# Shaping a minibinder against a Micrococcales thioesterase domain

The target is a thioesterase domain-containing protein from Micrococcales.

Target sequence: MLRTDQSGPRLGIRVDSAGEGRATARMTVADDMTNGLHLAQGGFVFALADQAFACAANSVAERTATAEASISYLSPARAGDELVAEAEVYLLDERRVVVDVIVRAGTRIVAVFRGSGRPMRVTAGDA

Starting binder sequence: SEEELREEIVARTTAATEKAIKDLNLEVVSVDIHAFEKLTPEEKALLLADPGAPFMTIRIRKKQ

This is the structural model for those sequences.
Amino acid sequence: MLRTDQSGPRLGIRVDSAGEGRATARMTVADDMTNGLHLAQGGFVFALADQAFACAANSVAERTATAEASISYLSPARAGDELVAEAEVYLLDERRVVVDVIVRAGTRIVAVFRGSGRPMRVTAGDA
Amino acid sequence: SEEELREEIVARTTAATEKAIKDLNLEVVSVDIHAFEKLTPEEKALLLADPGAPFMTIRIRKKQ
């Protein structure tokens, strides 16, 4: 999974930037994303982190397919929070790309995500 | 029981996560709840109500 083409626009995910193994994406937590305790359901936080991962990975490698991901939820997000996911490639070689993503609401870390994928072609050397 | 509550939280979290990744050829490997025995009843209720609430890590891999 490299991008959530149909899911991203419906969730209001906006990609601010992507390039050189980095990406920033953001999403405001809508009321319909929350549970009965008014906290964002983790799947939406995952979707944001995954979008940032895909954008960062694709900036340095073609058609990266996700091989493994881990997300750790560290604090809740609430309706009205603006979540910012910042992704950065940690490791890139011909066999894999590893990307770290931190999701924040303001200064508070909501989740941390690490994903890895298998690139079809690394493009960073082409630049 | 506490064990039954933990298992229910894991089951709900796994199902919700697999729904979110269903089109991606990925599967849930594990759900780990951080220090479950030390959580308050309110925190445990939060985990039951919200897959992806704090105090957990979910690992996902490509289907074999």

All structures and outcomes described here come from computational predictions of the interface, not from measurement.

## The paired strand and its surroundings

The first round puts phenylalanine in place of Ile60, a residue of the binder's second strand that rests on target Phe46 and shares a backbone hydrogen bond with target Ala69. The result is a gain in predicted affinity, and the variant becomes the current lead. Phe60 keeps these contacts and also packs against Ala69, so the larger ring probably fills the site better.

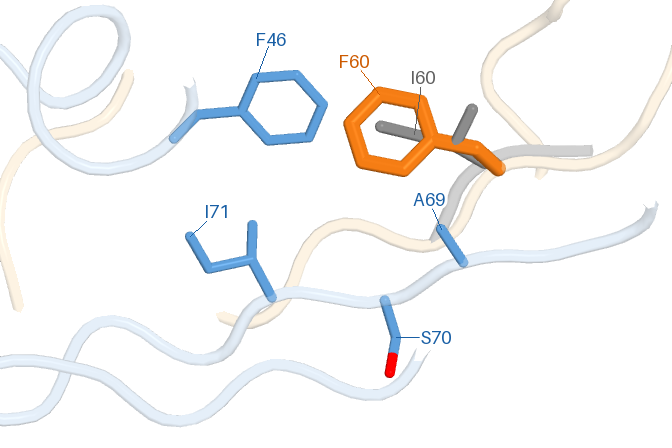
Phenylalanine (orange) in place of Ile60 (gray), with target Phe46, Ala69, Ser70 and Ile71 in blue. Each close-up shows one of several predicted models, with close polar atoms joined by dashes; the text follows the consensus of the predictions, so the two can differ.

Next comes lysine in place of Leu24, which leans from the binder's first helix onto target Leu2. The variant is predicted to bind about as well as the current lead, which is retained. Lys24 forms a salt bridge with target Asp50, apparently an even trade for the hydrophobic contact.

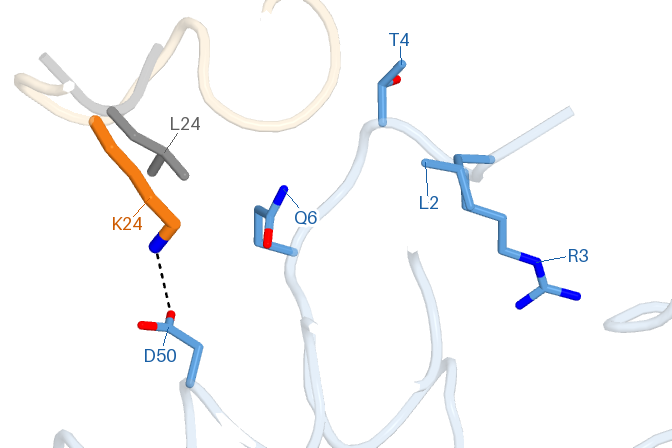
Lysine in place of Leu24, with target Leu2, Arg3 and Asp50.

Round three puts glutamate in place of Lys62, a loop residue that lies against target Ala67 and hydrogen-bonds to its backbone. Computed affinity moves upward, and the mutation is kept. Glu62 preserves those contacts and adds a salt bridge to target Arg118, whose positive charge likely suits an acidic neighbor.

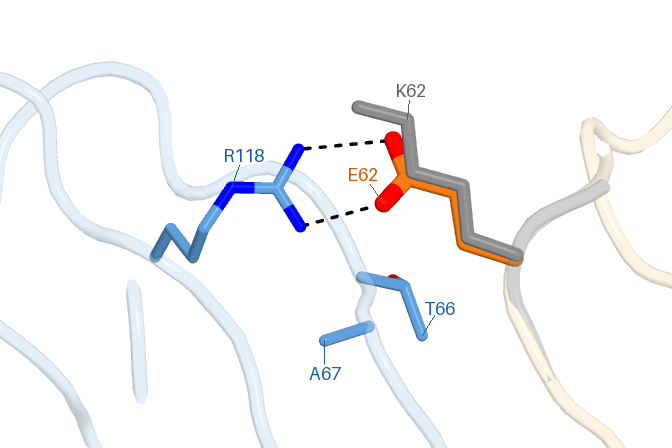
Glutamate in place of Lys62, with target Thr66, Ala67 and Arg118.

Round four tries serine in place of Ala53, a loop residue that grazes target Tyr73. The mutation shifts predicted binding favorably and joins the current lead. Ser53 still only brushes Tyr73, but binder Ile58 now packs against that ring, so the benefit may be indirect.

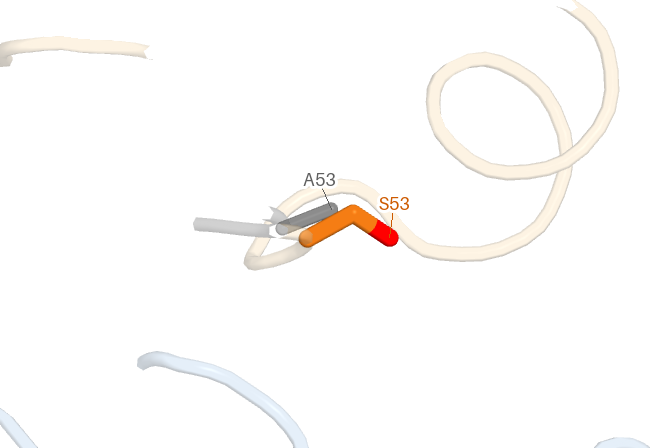
Serine in place of Ala53, with no target residue near enough to draw.

Round five puts asparagine in place of Phe60, whose ring covers target Phe46 and Ala69. A large loss of predicted affinity follows, and phenylalanine stays. The variant cannot be placed on the target with confidence, probably because a small polar amide is a poor match for this hydrophobic patch.

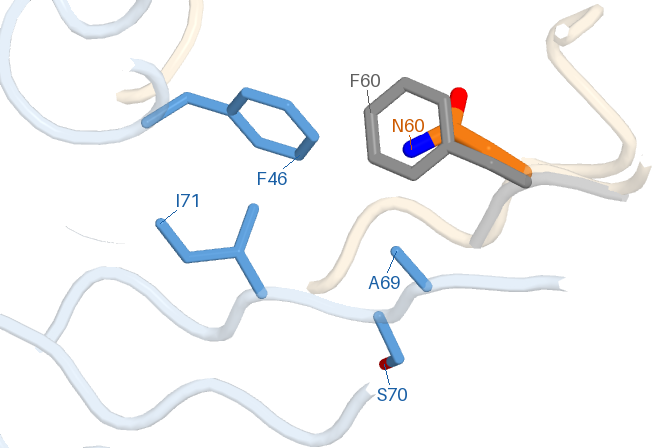
Asparagine in place of Phe60, with target Phe46, Ala69, Ser70 and Ile71.

The next mutation is lysine in place of Arg59, a strand residue resting on target Ser70. The variant is a weaker predicted binder than the current lead and is set aside. Lys59 only skims target Ala69 and Ser70, and binder Asp50 loses its hydrogen bond to target Asn35. Arginine's longer, flat-ended side chain may cover the target strand better.

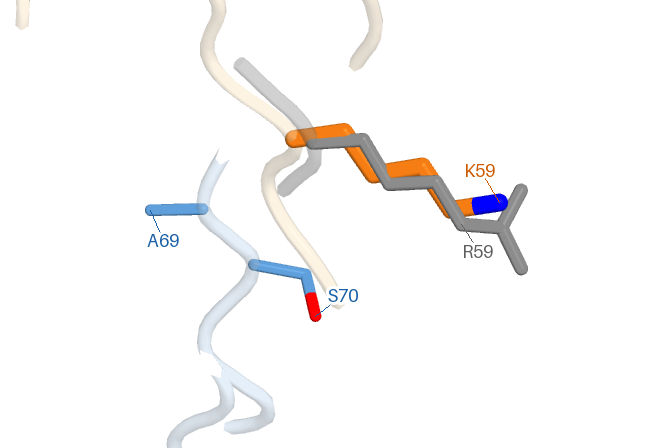
Lysine in place of Arg59, with target Ala69 and Ser70.

## The first helix and the ends of the strand

Round seven tries phenylalanine in place of Leu5, a first-helix residue with no lasting target contact. Modelled affinity moves downward, and the current lead stands. Phe5 makes no lasting contact either, so the contacts do not explain the loss.

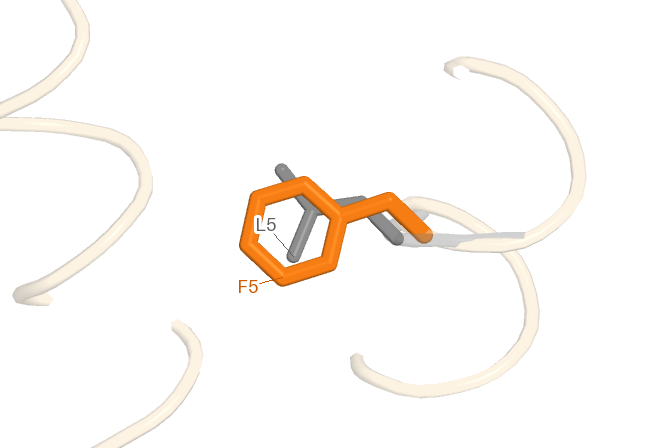
Phenylalanine in place of Leu5, with no target residue near enough to draw.

Round eight puts leucine in place of Met56, a strand residue whose backbone pairs with target Tyr73. This shifts predicted binding unfavorably, and the variant is dropped. Leu56 keeps the same backbone hydrogen bond, leaving no evident cause at the interface.

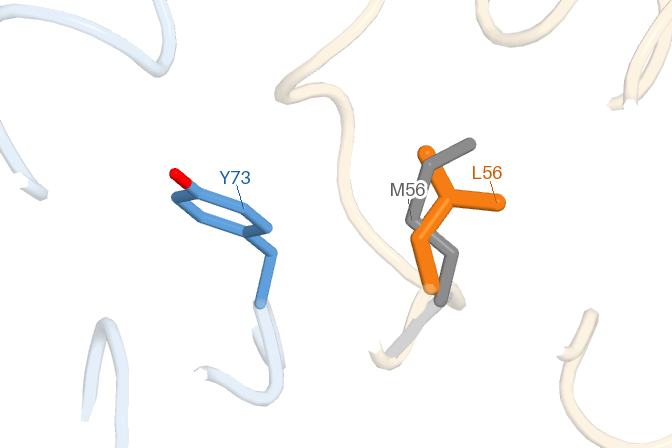
Leucine in place of Met56, with target Tyr73.

Round nine puts arginine in place of Glu62, the salt-bridge partner of target Arg118. The outcome is a loss of predicted affinity, so glutamate remains. Arg62 holds on to target Ala67 but gives up the bridge. Both lysine and arginine trail glutamate here, which points to charge complementarity.

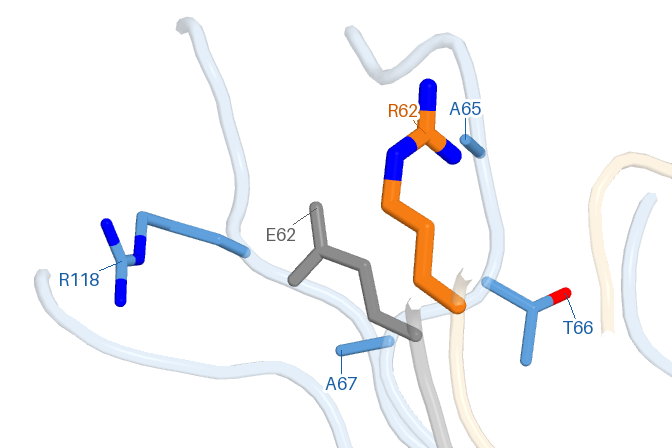
Arginine in place of Glu62, with target Thr66, Ala67 and Arg118.

Round ten tries glutamate in place of Asp23, a first-helix residue lightly touching target Thr4 and Asp5. The variant is expected to bind more weakly than the current lead and is not kept. Glu23 has no persistent target contact, perhaps because its extra length does not suit this edge.

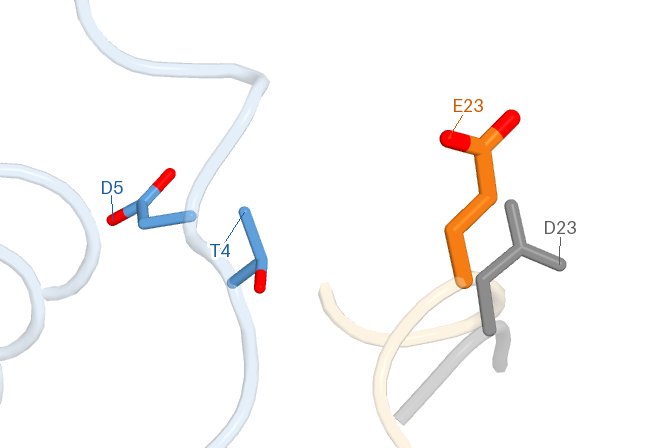
Glutamate in place of Asp23, with target Thr4 and Asp5.

Serine in place of the same Asp23 follows. Computed affinity falls, and aspartate stays. Ser23 merely grazes target Arg3. Since neither a longer acid nor a small neutral residue substitutes, both length and charge may matter, though such faint contacts are thin evidence.

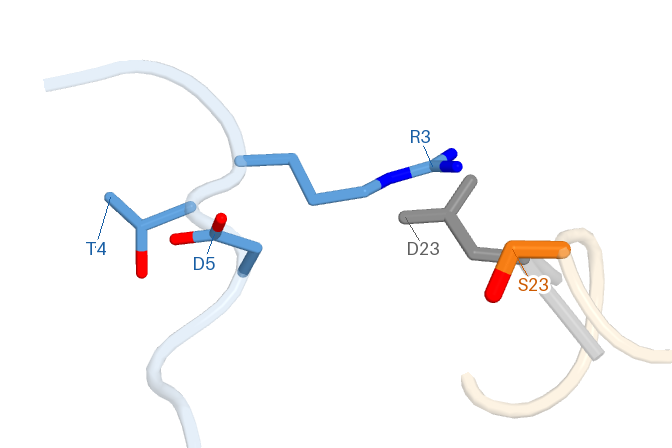
Serine in place of Asp23, with target Arg3, Thr4 and Asp5.

## Strand and helix around target Phe46 and Tyr73

Round twelve combines methionine in place of Ile58, valine in place of Phe60 and proline in place of Glu62. The old residues pair with the target backbone at Ile71, Ala69 and Ala67, and also contact target Tyr73, Phe46 and Arg118, respectively. Together the mutations shift predicted binding unfavorably, and none is kept.

The binder moves, bringing its first helix against target Gly43 and Phe44 while losing packing at target Leu39 and Ser75. Met58 reaches target Phe46, Ile71 and Tyr73, and Val60 retains phenylalanine's partners, but Pro62 forfeits both the backbone hydrogen bond and the salt bridge. That loss may outweigh the new packing, although no mutation is isolated here.

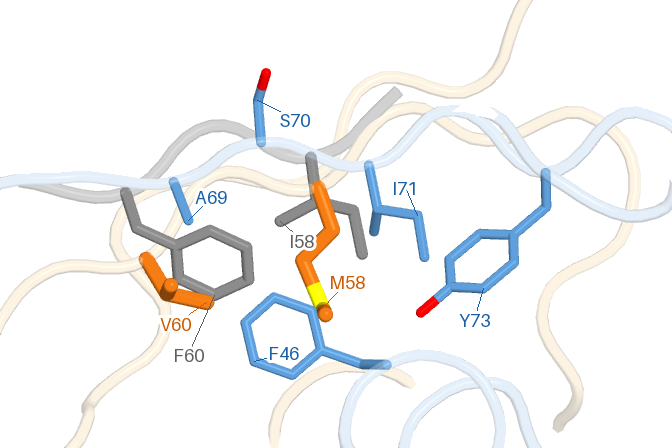
Methionine in place of Ile58 and valine in place of Phe60, with target Phe46, Ala69, Ile71 and Tyr73.

Round thirteen combines phenylalanine in place of Leu5, serine in place of Arg12 and leucine in place of Met56. Leu5 and Arg12, on the first helix, lack lasting target contacts, while Met56 pairs with the backbone of target Tyr73. The result is a gain in predicted affinity, and all three enter the current lead.

The binder settles into a new position, with Leu56 packing against Tyr73, Ser12 brushing target Leu37 and Phe5 still lacking a steady partner. Binder Glu8 now rests on Leu37, while binder Thr13 packs against Tyr73 and binder Thr17 hydrogen-bonds to it. Contacts with target Leu39 and Asn35 are lost. Phe5 and Leu56 are each unfavorable alone and Ser12 is never tried alone, so the credit belongs to the combination, which may seat the helix better.

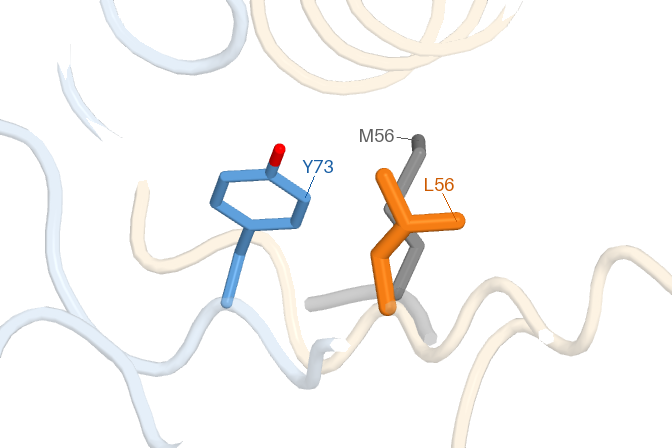
Leucine in place of Met56, with target Tyr73.

Round fourteen puts serine in place of Thr57, a strand residue hydrogen-bonded to target Ser72. The variant is a far weaker predicted binder than the current lead and is discarded. Ser57 keeps the bond and packs against Ser72, but the binder shifts, losing the new helix contacts with target Leu37 and Tyr73. Threonine's branched side chain may steady the strand in a way that keeps the helix seated.

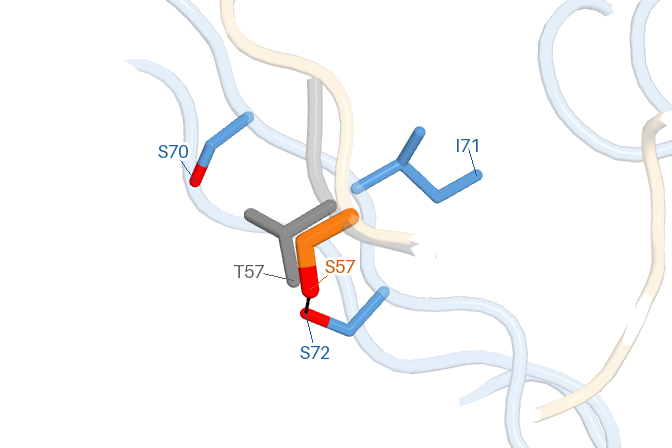
Serine in place of Thr57, with target Ser70, Ile71 and Ser72.

Round fifteen brings asparagine in place of Ala16, tryptophan in place of Thr17 and leucine in place of Phe60. On the helix, Ala16 skims target Gly43 and Thr17 bonds to and lies against target Tyr73. Phe60 by now touches target Phe46, Ala69, Ser70 and Phe113. Modelled affinity moves sharply downward, and the current lead stands.

Asn16 hydrogen-bonds to target Gln41, and Trp17 spreads over target Gly42, Gly43, Phe46, Ile71 and Tyr73 without threonine's hydrogen bond. Leu60 no longer reaches Ser70 or Phe113, and the binder shifts so that its Ala20 and Leu24 leave Phe46. The bulkier helix residues may displace well-fitted contacts as they make their own.

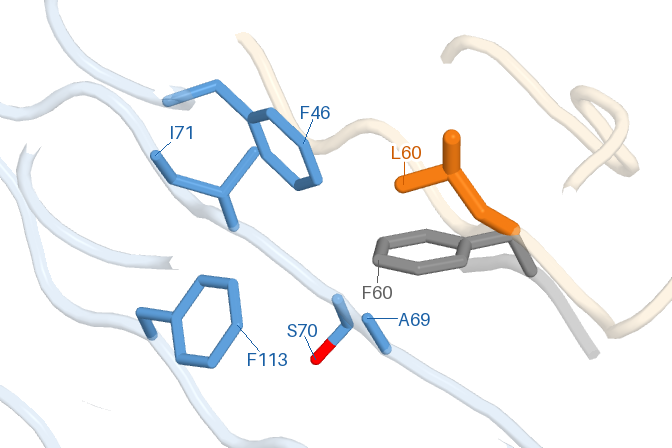
Leucine in place of Phe60 within the combined variant, with target Phe46, Ala69, Ser70 and Phe113.

Round sixteen tests only leucine in place of Phe60, on the same patch around target Phe46 and Phe113. It shifts predicted binding unfavorably and is not kept. Leu60 again misses target Ser70 and Phe113. Binder Ala20 trades target Phe46 for Gly43, and binder Thr17 stops packing against target Tyr73. Hydrophobicity without the ring's reach seems insufficient. The loss is smaller than in round fifteen, suggesting that the helix mutations there add a cost of their own.

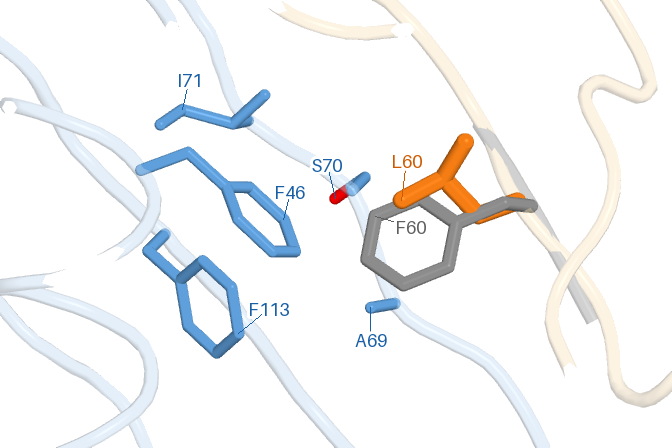
Leucine alone in place of Phe60, with target Phe46, Ala69, Ser70 and Phe113.

## The whole interface

The best design is that of round thirteen, predicted to bind far better than the start. It carries Phe5, Ser12, Ser53, Leu56, Phe60 and Glu62.

Final binder sequence: SEEEFREEIVASTTAATEKAIKDLNLEVVSVDIHAFEKLTPEEKALLLADPGSPFLTIRFREKQ

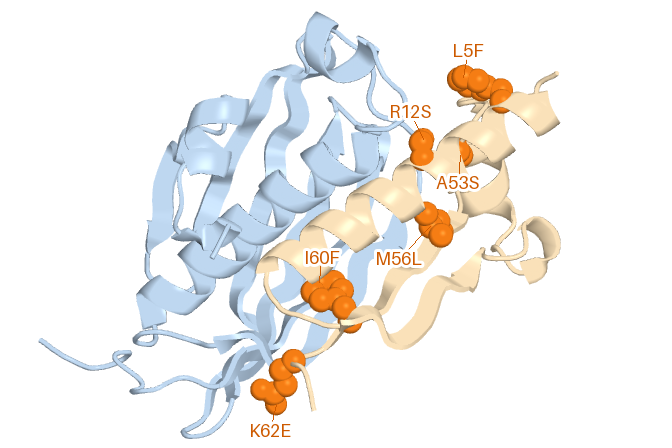
The final complex, with the target pale blue, the binder pale orange and side chains that differ from the start as orange spheres.

The predictions favor a binder strand whose backbone pairs with target Ala67, Ala69, Ile71 and Tyr73. Along it, they favor an aromatic ring at binder position 60 against target Phe46 and Phe113, an acid at 62 facing target Arg118, threonine at 57 beside target Ser72 and arginine at 59 over target Ser70.

The favored arrangement also lays a helix alongside, with the binder's nonpolar Ala20, Ile21 and Leu24 on target Phe46 and its compact Thr13 and Thr17 on target Tyr73. In the loop before the strand, binder Ser53 hydrogen-bonds to the backbone of target Leu74, and binder Asp50 forms salt bridges with target Arg78 and Arg108.

On the binder, the predictions disfavor a small polar residue at position 60 and, less strongly, an aliphatic one. They also disfavor positive charge at 62, serine at 57, lysine at 59, and glutamate or serine in place of Asp23. Phe5 and Leu56 are favored only as part of the combination with Ser12, so a mutation is best judged in the design that will carry it.